# Editing an antibody Fv against an FtsK gamma domain-containing protein

The target was an FtsK gamma domain-containing protein from a Dehalococcoidia bacterium.

Target sequence: MERCEPTALPELVVSFEDTSDADGSISNSNNGDSLFEQAASLAHSQKTLSVSLLQRRLRIGYPRAARLMDELEDEGIVGAGEPGKPRPVL

Starting Fv, numbered sequentially along each chain: VH: EVQLQQSGAELVRAGSSVKMSCKASGYTLTSRQFNWVKQRPGQGLEWIGYIVLRYGYTKYNEKFKGKTTLTVDKSSSTAYMQLRSLTSEDSAVYFCARRSPEKKVTYFAYWGQGTTLTVSS VL: DISMTQGTSSLSARLGDRVTISCRASQDISNTLNWYQQKPDGTVSLLIYYASNLQSGVPSRFSGSGSGTDYSLTISTLEQEDIATYFCQQHVQQPMTFGGGTKLEIK

The two are predicted to dock like this:
């Protein structure tokens, strides 16, 4: 499945605010409110992780879930994979 | 060019704990994941786990849960590994390693020089 | 866990020989295999990633091949500096595992 997504990967911005995450703020605490930290915690309990699971568990749309998956891959928490298929958790 | 400088050799008594370090320098914008690898004398390599510098997220090989604790200091780009309840089985060389951030394929492009731990009874 | 078996633990060859070091995985690892070199002073470096890709700065006499469960590292023309121990490593699933190593000596 070769669906091109022209969306560039966002800079690693750890914003923990609701809809106003455009300013690129970074949380200095591990209080568990980070969307990325929630995604990583979910990945920790799985052998594989899918974008659809991120969407359901984090109640977010596909574009944001796809970006989270790319961030997890950049940090080495999940492995590379084909679009639309679950990623191995590393 | 990324350099990983590990702390010096340790000689410790069985039953005690030890904490060793791995400092990244050069280009801290590269791989943000520190991996730890154990090599016993005359033996192969065992992956212990990794820690992600920015978030402190950890993943351990199940074999090493309970033995090891990984931590980081973001301001100095330093990862730490603590080994507890030391026995002769813990005598080994311990490497830190980091992956290349520009590749989506996981491999350890950067290795520290290793820290030799000797546990005396 | 995926076990990685290197066919020999020690290998002797002459300068200029073609040397092949084998690595077998207990299951299909889909080319998700790396090769590392450990020099006698203990330093470790990456040689090959994803079965066949040569890491930058590694001499072209090194090559990797294989698929499925069977992989090889080849040194086309053995040089003195190639005295080392060679390890294969899979990273297709946790925990990442390494082969037992093959120590290469020049006779």
């Amino acid at each position: 499945m070769e669906r091109c997504e022209p969306t560039a990967l966002p800079e690693l911005v750890v914003s923990f605010e609701d809809t106003s995450d455009a300013d690129g703020s970074i949380s200095n605490s591990n209080n568990g409110d980070s969307l990325f930290e929630q995604a990583a915690s979910l990945a920790h309990s799985q052998k594989t992780l899918s974008v659809s699971l991120l969407q359901r568990r984090l109640r977010i749309g596909y574009p944001r879930a796809a970006r989270l998956m790319d961030e997890l891959e950049d940090e080495g928490i999940v492995g590379a994979g084909e679009p639309g298929k679950p990623r191995p958790v590393l | 060019e990324v350099q990983l400088q590990q702390s010096g050799a340790e000689l410790v008594r069985a039953g005690s704990s030890v904490k060793m370090s791995c400092k990244a320098s050069g280009y801290t914008l590269t791989s943000r994941q520190f991996n730890w690898v154990k090599q016993r004398p005359g033996q192969g390599l065992e992956w212990i786990g990794y820690i992600v510098l920015r978030y402190g997220y950890t993943k351990y090989n199940e074999k090493f849960k309970g033995k090891t604790t990984l931590t980081v200091d973001k301001s100095s780009s330093t990862a730490y590994m603590q080994l507890r309840s030391l026995t002769s089985e813990d005598s080994a060389v311990y490497f830190c390693a980091r992956r290349s951030p520009e590749k989506k394929v996981t491999y350890f492009a950067y290795w520290g020089q290793g820290t030799t731990l000797t546990v005396s009874s | 866990d995926i076990s990685m078996t290197q066919g020999t633990s020690s290998l002797s060859a002459r300068l200029g020989d073609r040397v092949t070091i084998s690595c077998r995985a207990s299951q299909d690892i889909s080319n998700t295999l790396n090769w590392y070199q450990q020099k006698p002073d203990g330093t470790v470096s990456l040689l090959i990633y994803y079965a066949s890709n040569l890491q930058s700065g590694v001499p072209s006499r090194f090559s990797g091949s294989g698929s499925g469960t069977d992989y090889s590292l080849t040194i086309s023309t053995l040089e003195q500096e190639d005295i080392a121990t060679y390890f294969c490593q899979q990273h297709v699933q946790q925990p990442m595992t390494f082969g037992g190593g093959t120590k290469l000596e020049i006779k």

All structures and effects on binding described here were computed by a prediction model, and none was measured in a laboratory.

## Step 1: Heavy-chain Tyr55 to Arg

Heavy-chain Tyr55, in CDR-H2, rested against target Phe36 and Glu75. Changing it to Arg was predicted to be strongly deleterious, and the starting design remained the incumbent. The variant could not be placed reliably on the target. An aromatic ring probably suited Phe36 better than a flexible, charged side chain did.

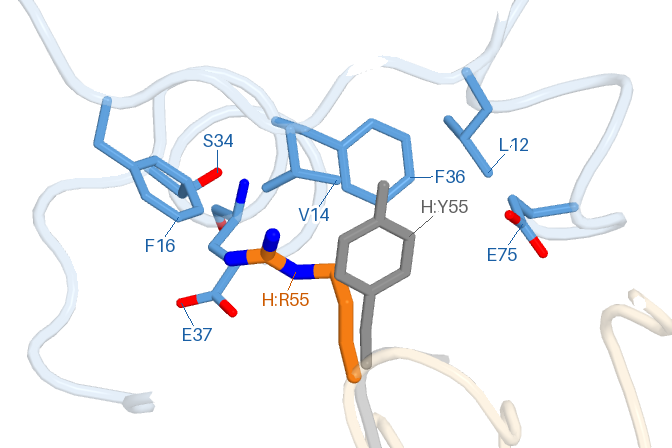
Heavy-chain Tyr55 (gray) to Arg (orange), overlaid on the earlier pose, with target residues in blue, including Phe36, Glu37 and Glu75. Only one of the repeated predictions is pictured each time, with dashes for its possible hydrogen bonds; the text counts only contacts that most of the models share.

## Step 2: Heavy-chain Lys104 to Glu

In CDR-H3, heavy-chain Lys104 only grazed target Ala80. The Glu variant was expected to be a weaker binder and was dropped. Its binding mode was uncertain, but a negative charge may have been unwelcome near the target's acidic residues.

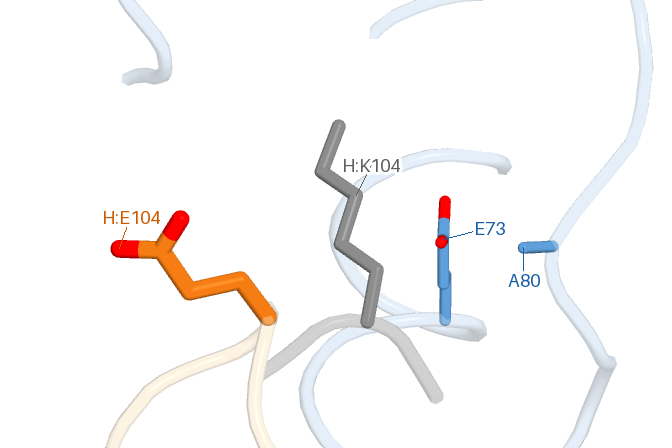
Heavy-chain Lys104 to Glu, overlaid on the earlier pose, with target Glu73 and Ala80.

## Step 3: Heavy-chain Tyr57 to Gly

Heavy-chain Tyr57, in CDR-H2, lay against target Ala40, His44 and Ile77 and hydrogen-bonded to His44. The edit to Gly was predicted to be neutral and was not kept.

Gly made no lasting contact, and heavy-chain Lys59 lost its hydrogen bond to the target Leu90 backbone. However, heavy-chain Arg54 now met target Phe36, and heavy-chain Tyr55 reached target Ala40, which may have offset the losses.

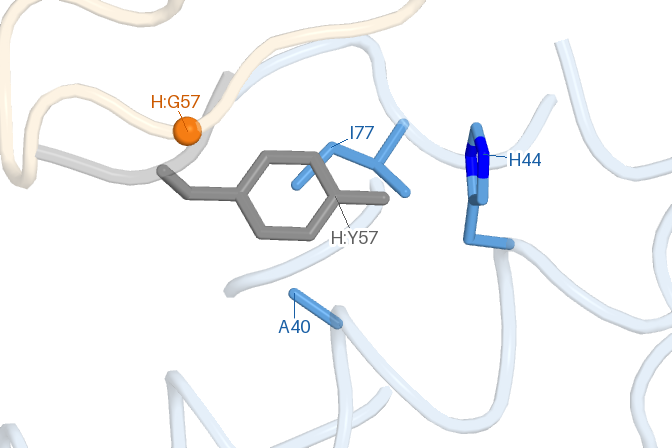
Heavy-chain Tyr57 to Gly, with target Ala40, His44 and Ile77.

## Step 4: Heavy-chain Val52 to Leu

Heavy-chain Val52, in CDR-H2, touched target Glu75. With Leu there, the design was predicted to bind more tightly and became the incumbent.

Leu reached target Phe36 as well as Glu75, and the binder shifted. Heavy-chain Tyr50 and Tyr55 gained hydrogen bonds to target His44 and Glu71, respectively, while heavy-chain Tyr57 traded target Ile77 for Glu37. Heavy-chain Tyr50 and Lys59 released the target Leu90 backbone. The longer nonpolar side chain probably helped by reaching the Phe36 ring, though the rearrangement may also have contributed.

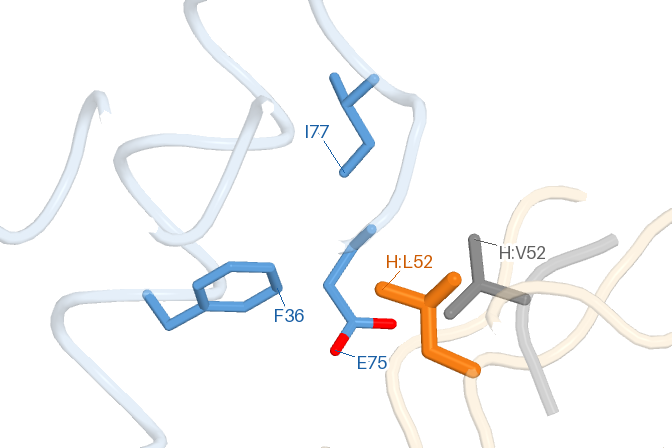
Heavy-chain Val52 to Leu, with target Phe36, Glu75 and Ile77.

## Step 5: Heavy-chain Pro101 to Val

Heavy-chain Pro101, in CDR-H3, had no consistent contact with the target. Val was computed to be favorable and joined Leu52 in the incumbent.

It settled against target Gly76 and Leu90. Heavy-chain Arg99 moved from target Gly76 to Leu90, and heavy-chain Lys103 formed a backbone-to-backbone hydrogen bond with target Ala80. The gain plausibly came from nonpolar packing, perhaps helped by freeing the loop from proline's ring.

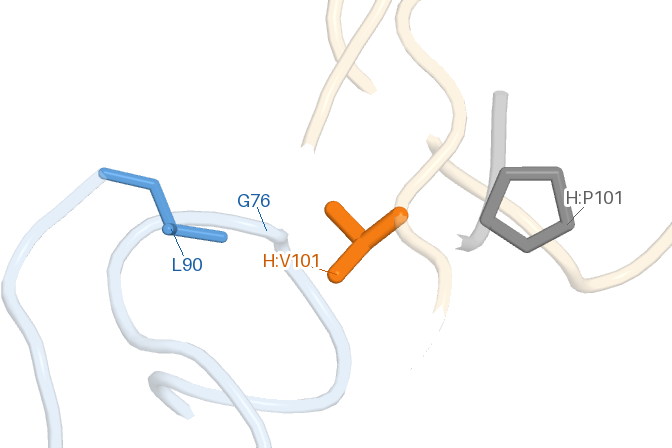
Heavy-chain Pro101 to Val, with target Gly76 and Leu90.

## Step 6: Heavy-chain Thr106 to Arg

Heavy-chain Thr106, in CDR-H3, sat against target Leu90. The Arg variant was far inferior by the score and was discarded.

Arg still touched target Leu90 and added a hydrogen bond to the Val89 backbone, but the binder moved. Heavy-chain Arg99 and Val101 both left target Leu90, Arg99 returning to Gly76, and heavy-chain Lys103 lost its bond to target Ala80. Accommodating the long side chain apparently disrupted the rest of the loop.

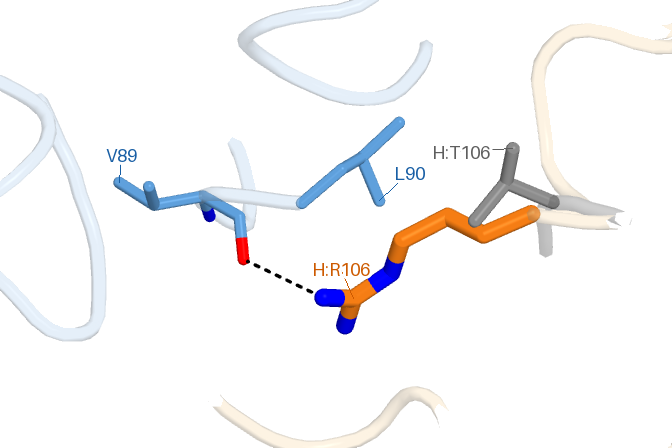
Heavy-chain Thr106 to Arg, with the earlier binder overlaid on the new pose beside target Val89 and Leu90.

## Step 7: Heavy-chain Val101 to Asn

Heavy-chain Val101, which contacted target Gly76 and Leu90, was changed to Asn. This variant was predicted to bind more weakly, so Val stayed. Asn found no stable partner, and heavy-chain Arg99 slid from target Leu90 to Gly76. Since neither Pro nor Asn engaged this patch, it seemed to prefer a branched, nonpolar side chain.

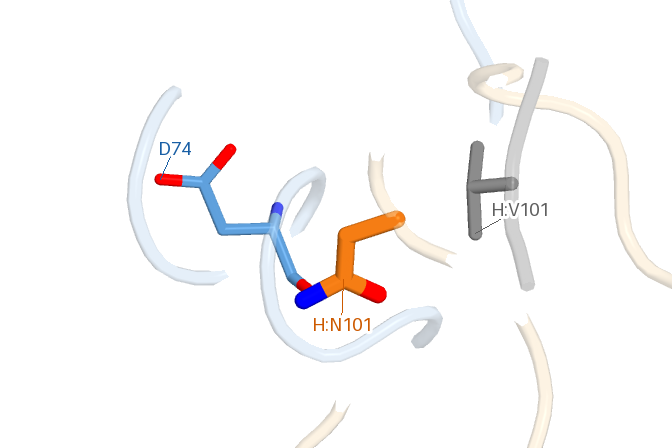
Heavy-chain Val101 to Asn, with the earlier binder overlaid on the new pose beside target Asp74.

## Step 8: Heavy-chain Gln33 to His

In CDR-H1, heavy-chain Gln33 hydrogen-bonded to the backbone of target Glu75. His was computed to be highly unfavorable, leaving the incumbent unchanged. No dependable complex emerged. The shorter, stiffer His may have been unable to put a hydrogen-bond donor where the Gln amide had been.

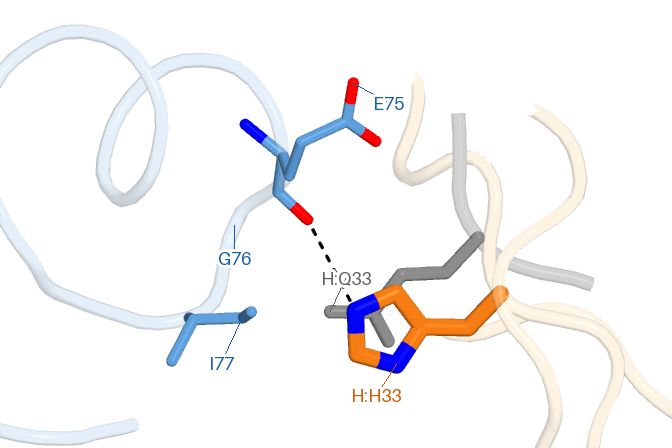
Heavy-chain Gln33 to His, with target Glu75, Gly76 and Ile77.

## Step 9: Heavy-chain Tyr57 to Lys

Heavy-chain Tyr57 now lay along a target helix, touching Glu37, Ala40 and His44. The Lys variant was expected to be a much weaker binder and was rejected.

Its placement was too uncertain to assign contacts. Gly had been tolerated in step 3, so loss of the ring was not an obvious explanation. Lys itself may have suited this surface poorly, or Tyr may have mattered more after the shift in step 4.

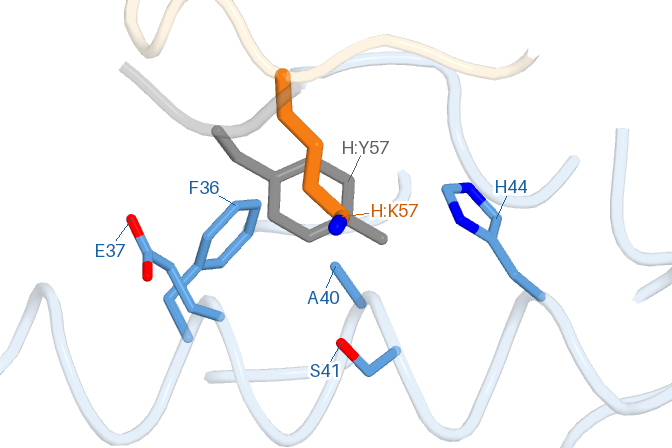
Heavy-chain Tyr57 to Lys, with target Phe36, Glu37, Ala40, Ser41 and His44.

## Step 10: Heavy-chain Leu52 to Gly

Heavy-chain Leu52 spanned target Phe36 and Glu75. Replacing it with Gly was predicted to be severely deleterious, and Leu was retained.

Gly only brushed target Glu75. The binder repositioned, with the backbones of heavy-chain Tyr55 and Gly56 bonding to that glutamate, while CDR-H3 lost contacts at target Leu90 and Ala80. The order of Leu over Val over Gly suggested that nonpolar reach mattered here.

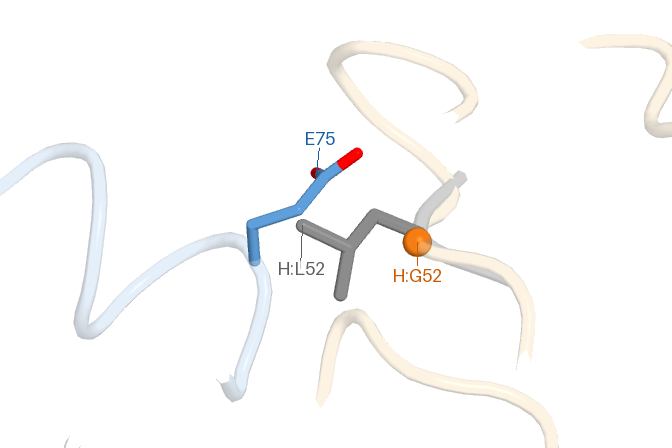
Heavy-chain Leu52 to Gly, with the earlier binder overlaid on the new pose beside target Glu75.

## Step 11: Heavy-chain Arg32 to Ser

Heavy-chain Arg32, in CDR-H1, formed a salt bridge with target Glu75. The Ser variant was predicted to bind more tightly and became the incumbent.

In an altered pose, Ser hydrogen-bonded to target Glu75 through both its backbone and its hydroxyl. Heavy-chain Ser31 gained bonds to the same glutamate's side chain and backbone, and heavy-chain Thr30 met target Asp74. The smaller residue probably let the loop approach closely enough to build a network that outweighed the salt bridge.

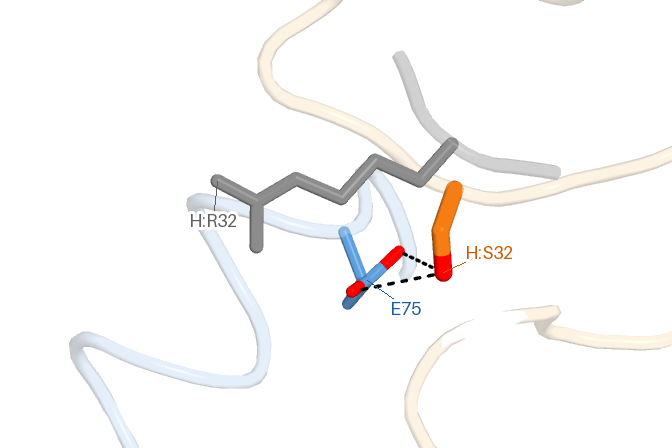
Heavy-chain Arg32 to Ser, with the earlier binder overlaid on the new pose beside target Glu75.

## Step 12: Heavy-chain Thr106 to Arg

This edit recurred in the new incumbent, where heavy-chain Thr106 only skimmed target Leu90. It was again computed to be very unfavorable and was dropped.

Arg made fuller contact with target Leu90, but the binder shifted, pulling heavy-chain Thr30 off target Asp74 and breaking the bonds from heavy-chain Ser31 to target Glu75. In both backgrounds, Arg seemed to gain local contact at a greater cost elsewhere.

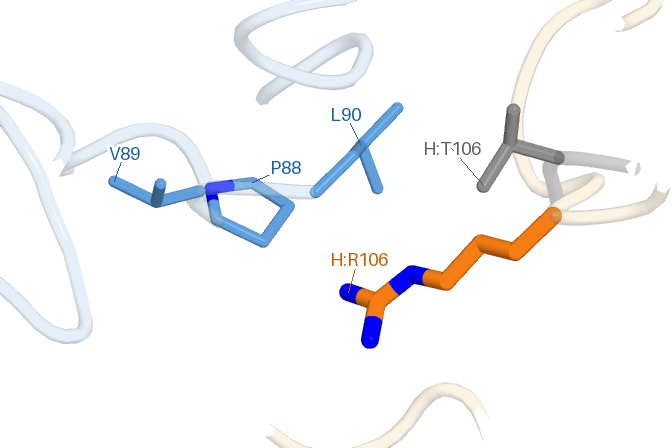
Heavy-chain Thr106 to Arg, with target Pro88, Val89 and Leu90.

## Step 13: Heavy-chain Arg54 to Lys

Heavy-chain Arg54, in CDR-H2, made a salt bridge with target Glu75. Lys was predicted to be neutral, and the incumbent stood. It touched Glu75 only lightly, and heavy-chain Tyr57 lost contact with target Ser41. A positive charge near the glutamate may have sufficed without a close ion pair.

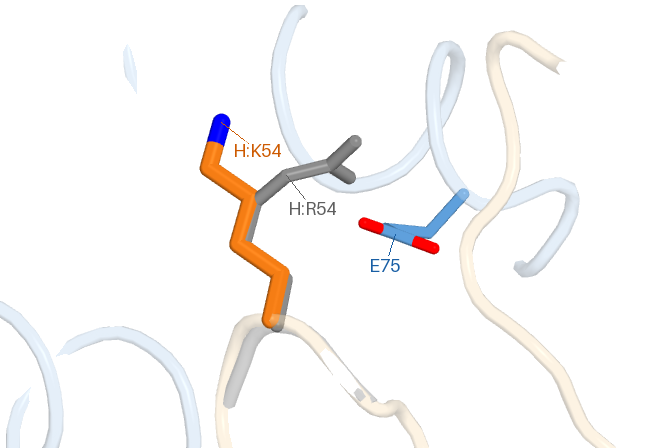
Heavy-chain Arg54 to Lys, with target Glu75.

## Step 14: Light-chain His91 to Tyr

Light-chain His91, in CDR-L3, had no persistent target contact. Inferior by the score, the Tyr variant was set aside.

Tyr did not engage the target either, but the pose changed. Heavy-chain Lys103 lost its backbone bond to target Ala80, and heavy-chain Lys104 left target Pro88. The larger ring may have acted indirectly by nudging CDR-H3.

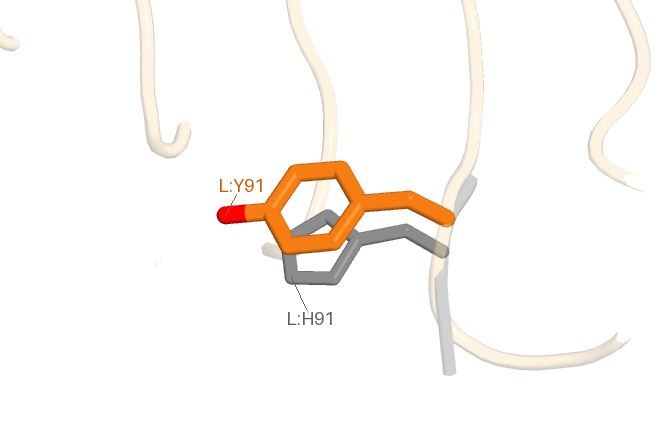
Light-chain His91 to Tyr, with no target residue near enough to show.

## Step 15: Light-chain Met96 to Arg

Light-chain Met96, also in CDR-L3, lacked a regular partner on the target. With Arg, the design was predicted to bind more weakly, so Met remained.

Arg hydrogen-bonded to the target Leu90 backbone, and heavy-chain Arg99 to that of target Gly76. As the binder moved, however, heavy-chain Thr30, Ser31 and Tyr57 lost contacts with target Asp74, Glu75 and Ser41, respectively. The new bonds apparently did not repay those losses.

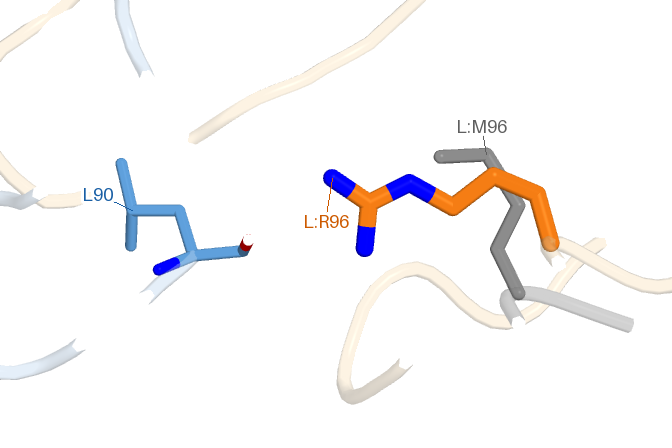
Light-chain Met96 to Arg, with target Leu90.

## Step 16: Light-chain Val92 to Ile

Light-chain Val92, in CDR-L3, made no sustained contact with the target. The Ile variant was about level by the score and was not adopted. The pose shifted, but Ile also stayed unengaged, consistent with a conservative change outside the contact surface.

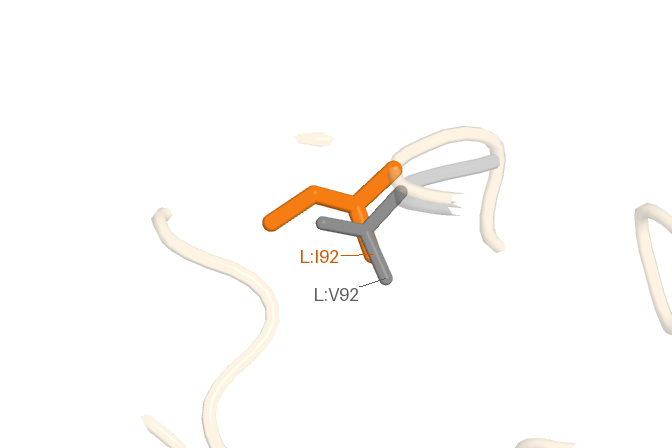
Light-chain Val92 to Ile, with no target residue near enough to show.

## Step 17: Heavy-chain Arg54 to Leu

Heavy-chain Arg54, still paired with target Glu75, was changed to Leu. The result was expected to be a far weaker binder, and Arg was kept.

Leu scarcely reached target Glu75. Heavy-chain Thr30 and Tyr57 left target Asp74 and Ser41, respectively, and heavy-chain Lys103 lost its bond to target Ala80. Lys had also given up the salt bridge without a clear penalty, which pointed to positive charge as the important feature.

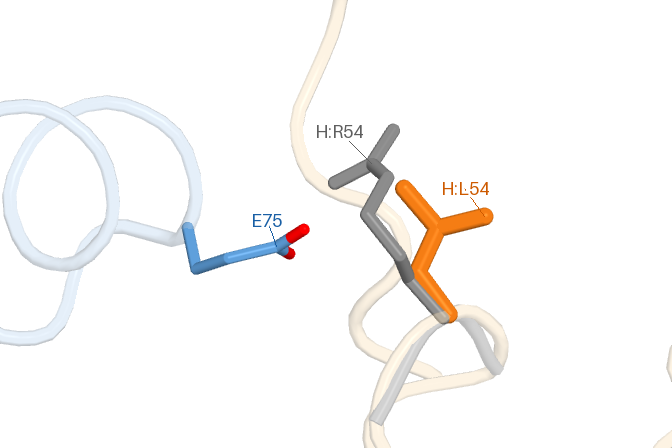
Heavy-chain Arg54 to Leu, with the earlier binder overlaid on the new pose beside target Glu75.

## The final design

The best design carried three heavy-chain edits: Val52 to Leu, Pro101 to Val and Arg32 to Ser. It was predicted to bind far more tightly than the starting Fv, and its interface was modelled with confidence.

Final sequence: VH: EVQLQQSGAELVRAGSSVKMSCKASGYTLTSSQFNWVKQRPGQGLEWIGYILLRYGYTKYNEKFKGKTTLTVDKSSSTAYMQLRSLTSEDSAVYFCARRSVEKKVTYFAYWGQGTTLTVSS VL: DISMTQGTSSLSARLGDRVTISCRASQDISNTLNWYQQKPDGTVSLLIYYASNLQSGVPSRFSGSGSGTDYSLTISTLEQEDIATYFCQQHVQQPMTFGGGTKLEIK

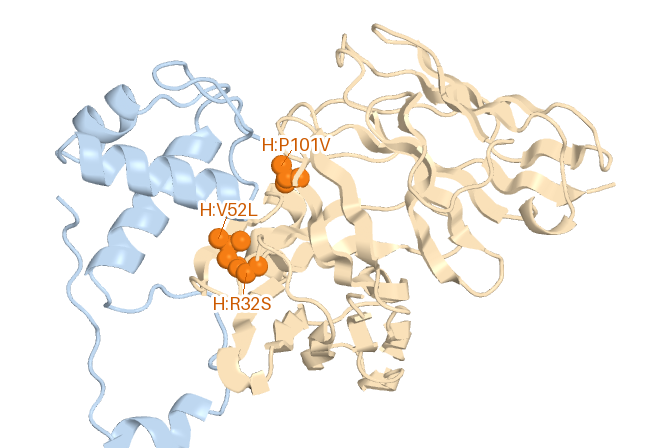
The final complex, with the target pale blue, the binder pale orange and side chains that differ from the start as orange spheres.

## What this target wants from a binder

The predictions favored a heavy-chain interface built around target Glu75. Heavy-chain Ser31, Ser32 and Gln33 supplied hydrogen bonds there, with a small polar residue preferred at position 32. Heavy-chain position 54 was best served by a positive charge, either Arg or Lys.

Nonpolar packing supported this polar center. Heavy-chain Leu52 and the aromatic Tyr55 covered target Phe36, while the branched heavy-chain Val101 met target Gly76 and Leu90. Heavy-chain Tyr50, Tyr57 and Lys59 gathered at target His44, and heavy-chain Lys103 and Lys104 lay against target Ala80.

On the heavy chain, the predictions disfavored His at 33, Gly at 52, Leu at 54, Arg at 55, Lys at 57, Asn at 101 and Glu at 104. They also argued against Arg at heavy-chain 106 or light-chain 96 and Tyr at light-chain 91, each of which moved the binder and cost established contacts elsewhere.